Refining a minibinder against an Actinoplanes CdiI domain protein

A tryptophan on a target helix offers a binder both a broad aromatic ring to lean against and a backbone within reach of hydrogen bonds. It belongs to a CdiI immunity protein domain-containing protein from Actinoplanes, paired here with a 94-residue minibinder. All the structures and outcomes that follow are computed predictions, untested in the laboratory.

Target sequence, possibly a single domain of the protein: MDGRPAVERVADALLAALPDFDYVYSNNIEAYDRFSPGLFFWEVVQATVRSYLGDQDEPDWRSTLDFMESAVRSGSQDERKAVGFHFLWNLPNRGDPGHDLVGELGPELTRILTRMQHGQPVD

Starting binder sequence: SPREDPRVKSVQAFKLGEGEYLFKVTVVIGDVLVLVYVKYTKGKELEFLEVVTIPYDPKLPAYRRKPLKADPGILDEVKDEVEEAVEEAVKELE

Structure prediction before any mutation:
């Protein structure tokens, strides 16, 4: 039964859908001796930025954004919050390399990010 | 005067509901950037959820930085500054 925290469910689903992220999980365990959601998704964002900028081929940034869009569309409220806190919050700020990724977000990710930027709860 | 003082670089607030927020507080101490995830609930003590440490190198973009291994004592070194920053941010949100 899946009584795990929402952030762990999203991470497991990501690893199942995009196994090129396995090295991120392995590095997380090596560095922290346990799963650290903040570290894991910080690194997921950086890998996505590297792919977007052409510095890394896999995991592919489009596939990652498609996964996150699907996860927030089909997931629970807690899973949408987890994607907001751990993925969207770590996207590059205006003026930083990779910020243009914000323009590539699908409609549900954009809706969530917009609510976050306006101080509204993620529903 | 050669002592490295923690310095809060940013406080980002995420509203969970009435009187309930998550904060991502970014702190520089020496050559370390510390990301501190804190839950605020009105009337309760702050909950420190997670701490992530990354090299602080203004010349290197974030996507090229490698995270540091866990540092068990780092929260204690930045905790007071984080608490003060969160309390100040809450006053401006309320």
């Amino acid at each position: 039964m899946d009584g795990r925290p929402a952030v762990e469910r999203v991470a497991d689903a990501l690893l199942a859908a995009l196994p090129d992220f396995d090295y991120v999980y392995s590095n997380n365990i090596e560095a922290y001796d346990r799963f650290s959601p903040g570290l894991f998704f910080w690194e997921v964002v950086q890998a996505t930025v590297r792919s977007y900028l052409g510095d890394q081929d896999e995991p592919d940034w489009r596939s990652t954004l498609d996964f996150m869009e699907s996860a927030v569309r089909s997931g629970s409220q807690d899973e949408r919050k987890a994607v907001g806190f751990h993925f969207l919050w770590n996207l590059p700020n205006r003026g930083d390399p990779g910020h243009d990724l914000v323009g590539e977000l699908g409609p549900e990710l954009t809706r969530i990010l917009t609510r976050m930027q306006h101080g509204q709860p993620v529903d | 005067s050669p002592r490295e003082d923690p310095r809060v670089k940013s406080v980002q607030a995420f509203k969970l509901g009435e009187g309930e927020y998550l904060f991502k507080v970014t702190v520089v101490i020496g050559d370390v950037l510390v990301l501190v995830y804190v839950k605020y609930t009105k009337g309760k003590e702050l909950e420190f959820l997670e701490v992530v440490t990354i090299p602080y190198d203004p010349k290197l973009p974030a996507y090229r930085r490698k995270p540091l291994k866990a540092d068990p004592g780092i929260l204690d070194e930045v905790k007071d500054e984080v608490e003060e920053a969160v309390e100040e941010a809450v006053k401006e949100l309320e």

That tryptophan is W89. At the start, the binder's first two strands cover it and the nearby target residue F85. The fourth strand runs past target Y32, S36 to L39, and W42, while a binder loop reaches toward target A31 and the helix bearing Q46. Each round edits the binder in the best design so far, and edits carry forward only if they improve on it.

In round 1, incorporating A13Q+L68Q is predicted to reduce affinity sharply. Binder position 13, on the first strand, only grazes target W89 before and after, as loop position 68 does target Y32. Binder K24 stops resting against W89, but the contacts do little to explain so large a loss.

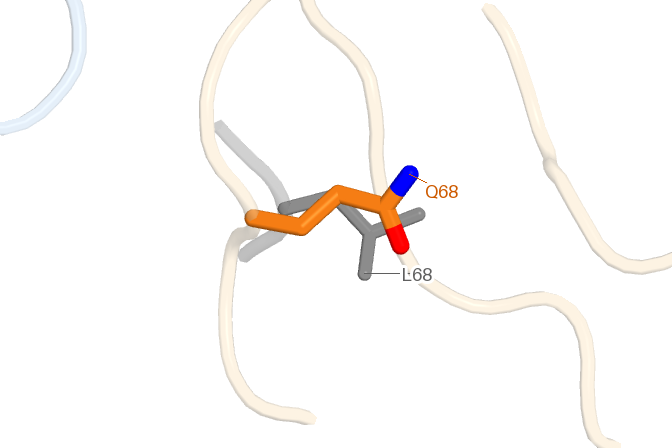
The L68Q site, with no target residue near enough to draw; close-ups show the old side chain in gray, the new one in orange and target residues in blue. Only one of the repeated predictions is pictured each time, with dashes for its possible hydrogen bonds; the discussion ignores those that don't recur across predictions.

In round 2, adding L22I should leave predicted binding about the same. Either isomer at this second-strand position lies against target F85, suggesting that the ring accepts some variation in the shape of its hydrophobic partner. The binder keeps L22.

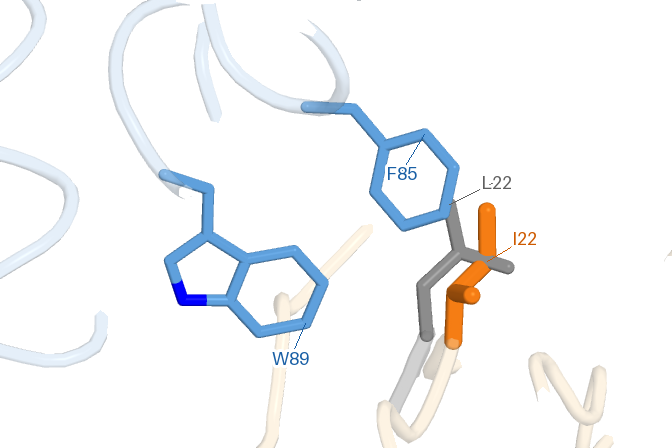
L22I with target F85 and W89.

In round 3, benchmarked against the best design so far, the R65F+A70V variant ranks far lower for predicted binding. Loop position 65 stays marginal to target W42. V70 still touches target Y32 but loses alanine's backbone hydrogen bond with target A31. New contacts form elsewhere, yet binder T53 loses its bond to Y32 and binder R64 its salt bridge with target D55. Valine branches close to the backbone and may distort the loop, though either edit could be responsible.

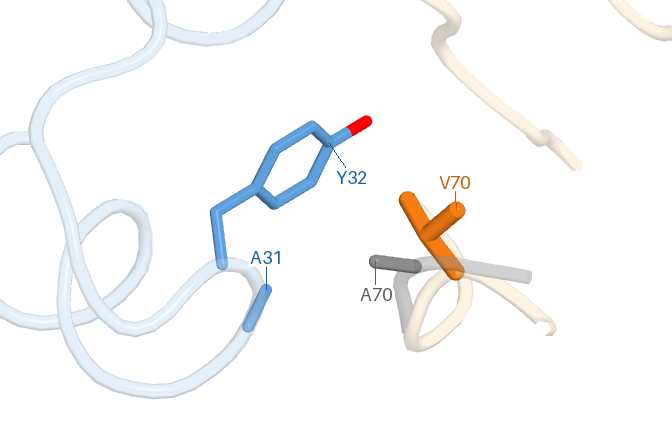
A70V with target A31 and Y32.

With A70K in round 4, the modelled binder holds the target about as firmly. Lysine preserves the backbone bond to target A31 and the contact with Y32, so a long side chain seems to fit. Its positive charge lands near target R34, which may offset any benefit. The starting design remains the best so far.

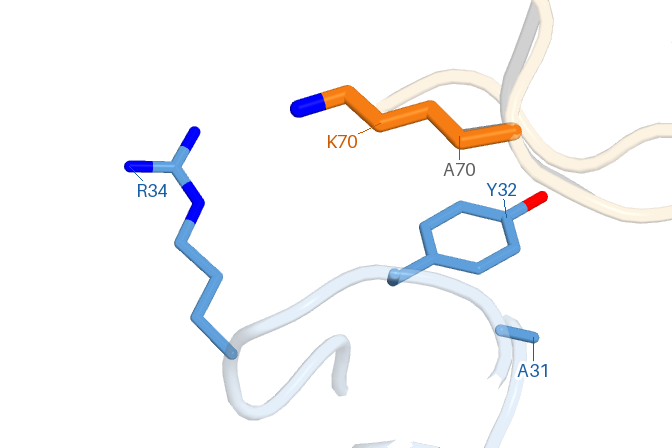
A70K with target A31, Y32 and R34.

With F14M in round 5, the binder appears in the prediction to bind more tightly. On the first strand, phenylalanine touched target F85, W89, M116 and V122; methionine trades W89 for K81. Binder K24 also comes off the W89 ring, but binder Q12 now hydrogen-bonds to the W89 backbone, the backbone of binder A13 bonds to W89, and binder L16 reaches K81. The flexible methionine may let the strand settle into a better bonding position. F14M carries forward.

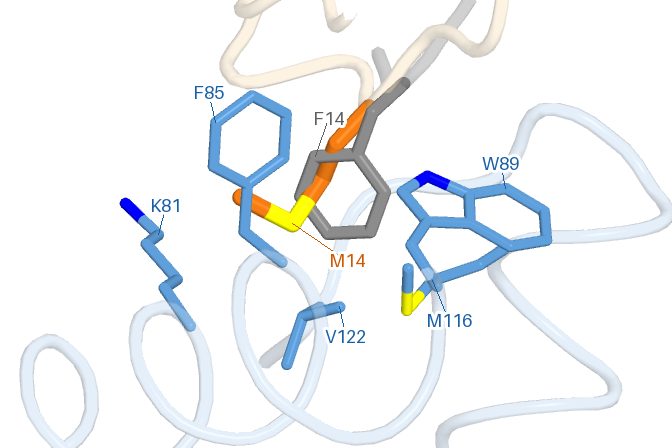
F14M among target K81, F85, W89, M116 and V122.

In round 6, incorporating Y37K+Y63L is expected to cut affinity severely. On the third strand, Y37 lay against target G38 and F85, whereas lysine hydrogen-bonds to the F85 backbone. In the loop, Y63 nestled among target Q46, V49, R50, L53 and P97, with its backbone bonded to Q46 and R50; leucine merely brushes Q46. The new bonds to target W89 also vanish. Emptying the site around binder Y63 is a plausible cause, but the edits are not separated.

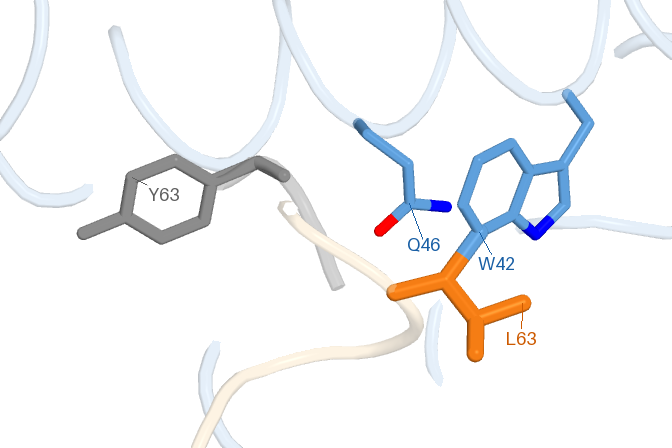
Y63L with target W42 and Q46, the old binder superimposed on the new pose.

In round 7, adding L22M+P61L should make computed binding weaker. M22 keeps the contact with target F85. In the loop, P61 only skimmed target P97, while leucine presses against target Q46, and binder Y63 loses its hold on that glutamine. Binder M14 also leaves target M116. Replacing a rigid proline may rearrange the loop at a cost that a new salt bridge, from binder K66 to target E30, does not repay.

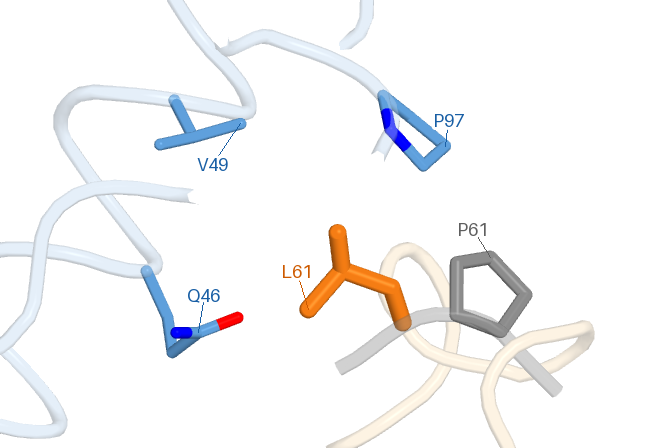
P61L with target Q46, V49 and P97.

In round 8, the A62T variant ranks about level with the best design so far for predicted binding. This loop alanine hardly reached target W42 or Q46. The larger threonine meets W42, but binder Y63 loses its bond and packing with Q46. Gain and loss may cancel, and the edit is dropped.

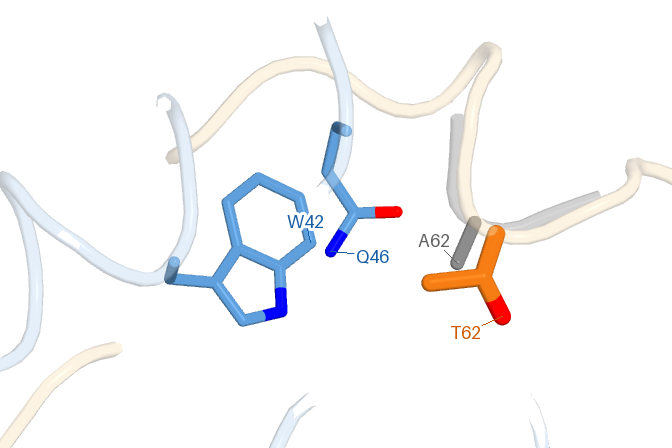
A62T with target W42 and Q46.

With L68A+K69R in round 9, the binder is predicted to hold the target less firmly. Both loop positions had been peripheral; now the A68 backbone bonds to target E43 and R69 lies against target Y32. However, binder T53 loses its bond to Y32, and binder Y63 and P67 lose packing with target Q46 and L39, respectively. New contacts at the edge seem to come at the expense of established ones.

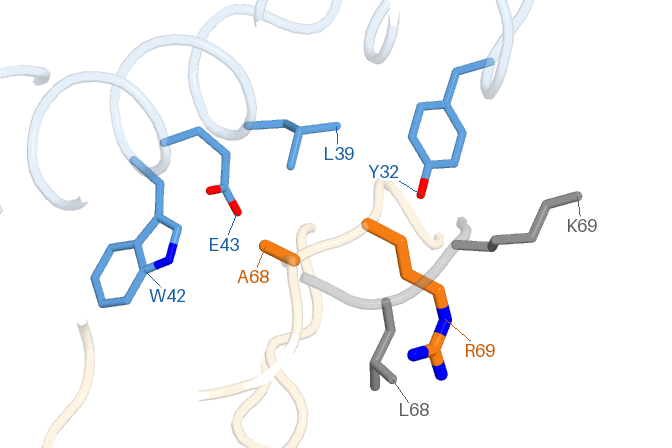
L68A+K69R with target Y32, L39, W42 and E43, the old binder superimposed on the new pose.

With M14F+I54L in round 10, the modelled binder appears to bind less tightly. Position 54, on the fourth strand, touches target W42 either way. Phenylalanine keeps methionine's partners and adds target G84, yet binder Q12 and A13 lose their bonds to target W89. This mirrors round 5 and supports the idea that methionine helps through its neighbors, although I54L may contribute to the loss.

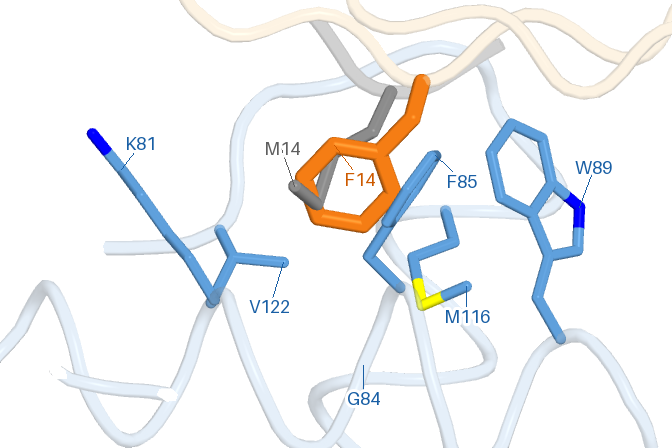
M14F among target K81, G84, F85, W89, M116 and V122.

In round 11, incorporating K15R is predicted to leave affinity essentially unaltered. Both long, positive side chains rest against target P121 from the first strand, and arginine finds no additional partner. The binder keeps K15.

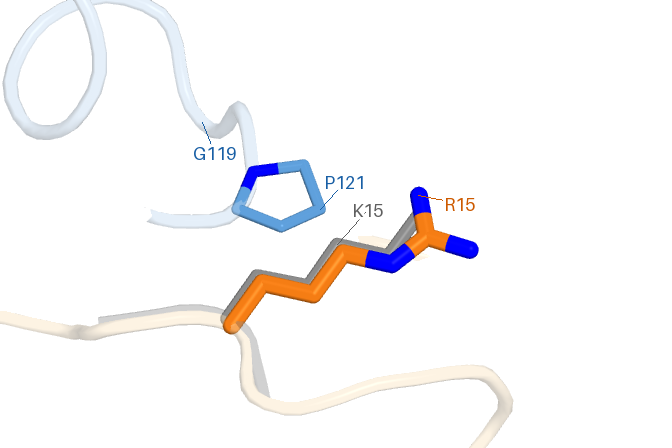
K15R with target G119 and P121.

In round 12, adding L35H should make little difference to predicted binding. Leucine on the third strand sat against target W42, while the more polar histidine only grazes W42 and N90. That hydrophobic contact therefore seems dispensable. F14M is still the only edit retained.

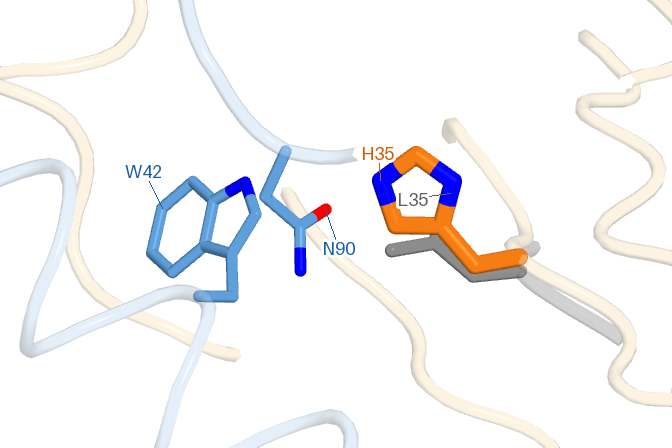
L35H with target W42 and N90.

In round 13, set against the best design so far, the Q12K+A70Y variant ranks higher for predicted binding. On the first strand, lysine keeps glutamine's packing and hydrogen bond with target W89, and its longer side chain adds a bond to target N93. Y70 preserves the backbone bond to target A31 and the contact with Y32, now offering an aromatic ring. Binder V51 gains a backbone bond to Y32, while binder E50 loses packing with target S36. Either edit could supply the benefit, and both carry forward.

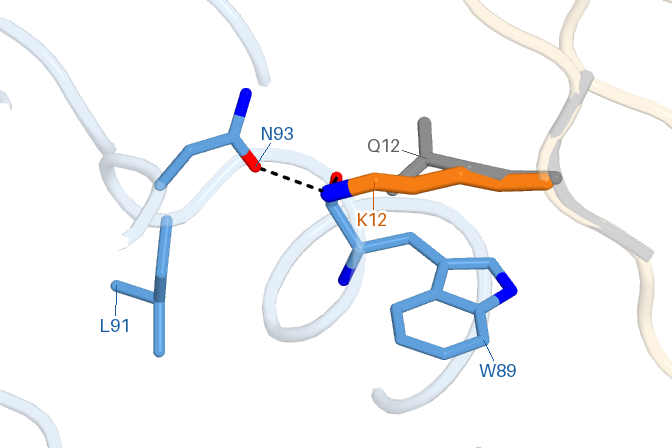
Q12K with target W89, L91 and N93.

With Y37H+R65Q in round 14, the binder is expected to hold the target less firmly. The smaller histidine ring still meets target F85 but no longer covers G38, while position 65 remains at the fringe of target W42. Binder K24 shifts its hydrogen bond from the backbone of W89 to that of F85, and binder V51 loses its bond to target Y32. Tyrosine may fill this space better, though R65Q also removes a charge.

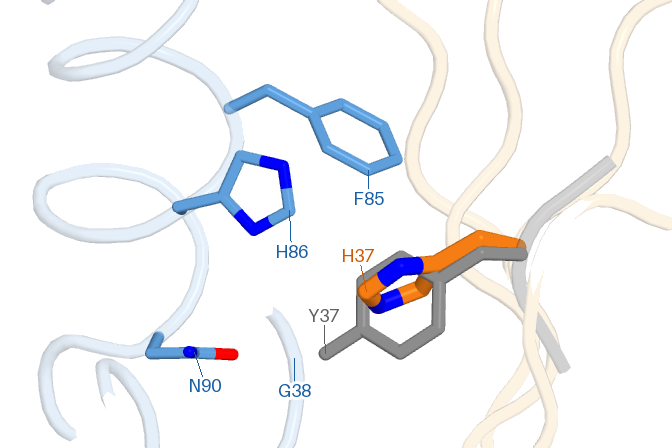
Y37H with target G38, F85, H86 and N90.

With F23Y+E50H in round 15, the computed binder appears to bind far less tightly. Second-strand position 23 scarcely meets the target in either form. On the fourth strand, E50 hydrogen-bonded to target S36 and the G38 backbone, whereas histidine simply rests against G38. A carboxylate suits the exposed backbone amides at the start of a helix, so its removal is the likelier cause. The first strand also loses contacts, including binder A13's bond to target W89.

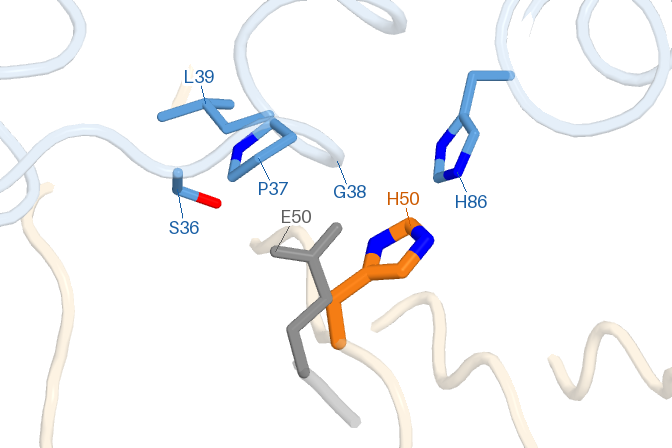
E50H with target S36, P37, G38, L39 and H86.

In round 16, incorporating V52K is predicted to reduce affinity greatly. This fourth-strand valine fitted against target G38 and L39. Lysine keeps L39 but leaves G38 for Y32, bringing its charge near target R34. Binder V51 loses its bond to Y32, and binder P67 comes away from target W42. The loss belongs to this edit alone, and probably reflects both repulsion and poor fit in a compact nonpolar spot.

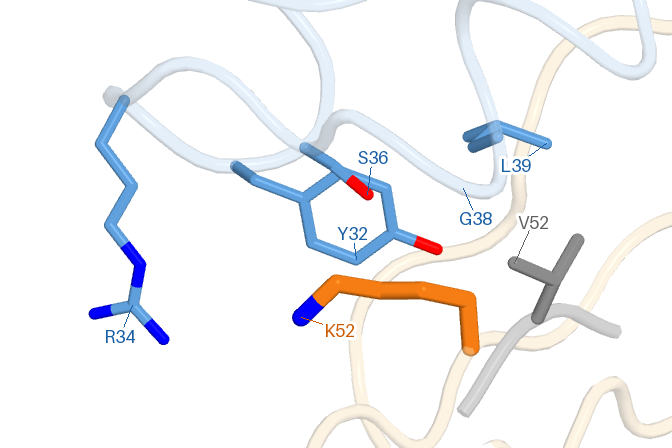
V52K with target Y32, R34, S36, G38 and L39.

In round 17, adding L35F+P67R should weaken modelled binding. F35 maintains the contact with target W42. The loop proline sat against target L39, W42 and E43; arginine abandons L39 and W42, forming a salt bridge with E43 and a bond to the backbone of target N27. Meanwhile, binder K24, V51 and Y70 lose their bonds to target W89, Y32 and A31, respectively. The new polar contacts may be a poor trade for proline's rigidity and fit, though L35F is not tested alone.

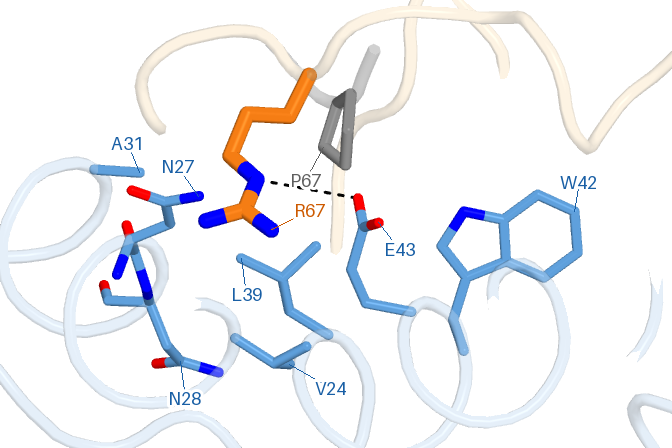
P67R with target N27, A31, L39, W42 and E43.

The best design overall carries Q12K+F14M+A70Y. It ranks above the start for predicted binding, and its interface is modelled with confidence.

Final binder sequence: SPREDPRVKSVKAMKLGEGEYLFKVTVVIGDVLVLVYVKYTKGKELEFLEVVTIPYDPKLPAYRRKPLKYDPGILDEVKDEVEEAVEEAVKELE

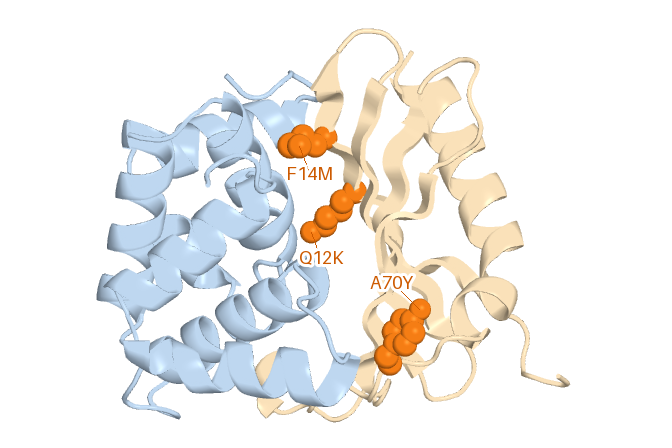
The whole final complex, with the target in pale blue, the binder in pale orange and the side chains of Q12K+F14M+A70Y as orange spheres.

Around target W89 and F85, the predictions favor hydrogen bonds supported by adaptable hydrophobic packing. Binder K12, K24 and the A13 backbone bond to W89, with the lysines also reaching target N93 and N90. Methionine is preferred to phenylalanine at binder position 14, leucine or isoleucine serves at 22, and tyrosine at 37 spans target F85 and G38.

Along target S36 to W42, they favor a hydrogen-bond acceptor such as glutamate at binder position 50, a small hydrophobic residue at 52 and an aliphatic one at 54. In the binder loop, they favor keeping aromatic Y63, positive R64 opposite target D55, and compact P67. Position 70 accepts small or large side chains in the variants that preserve its backbone bond to target A31.

The clearest thing to avoid is a long, positive side chain at binder position 52, near target R34. Paired edits also caution, less conclusively, against valine at 70 and against replacing binder Y37, E50, P61, Y63 or P67. Above all, the predictions favor judging a new contact by what it does to the hydrogen bonds and packing already around it.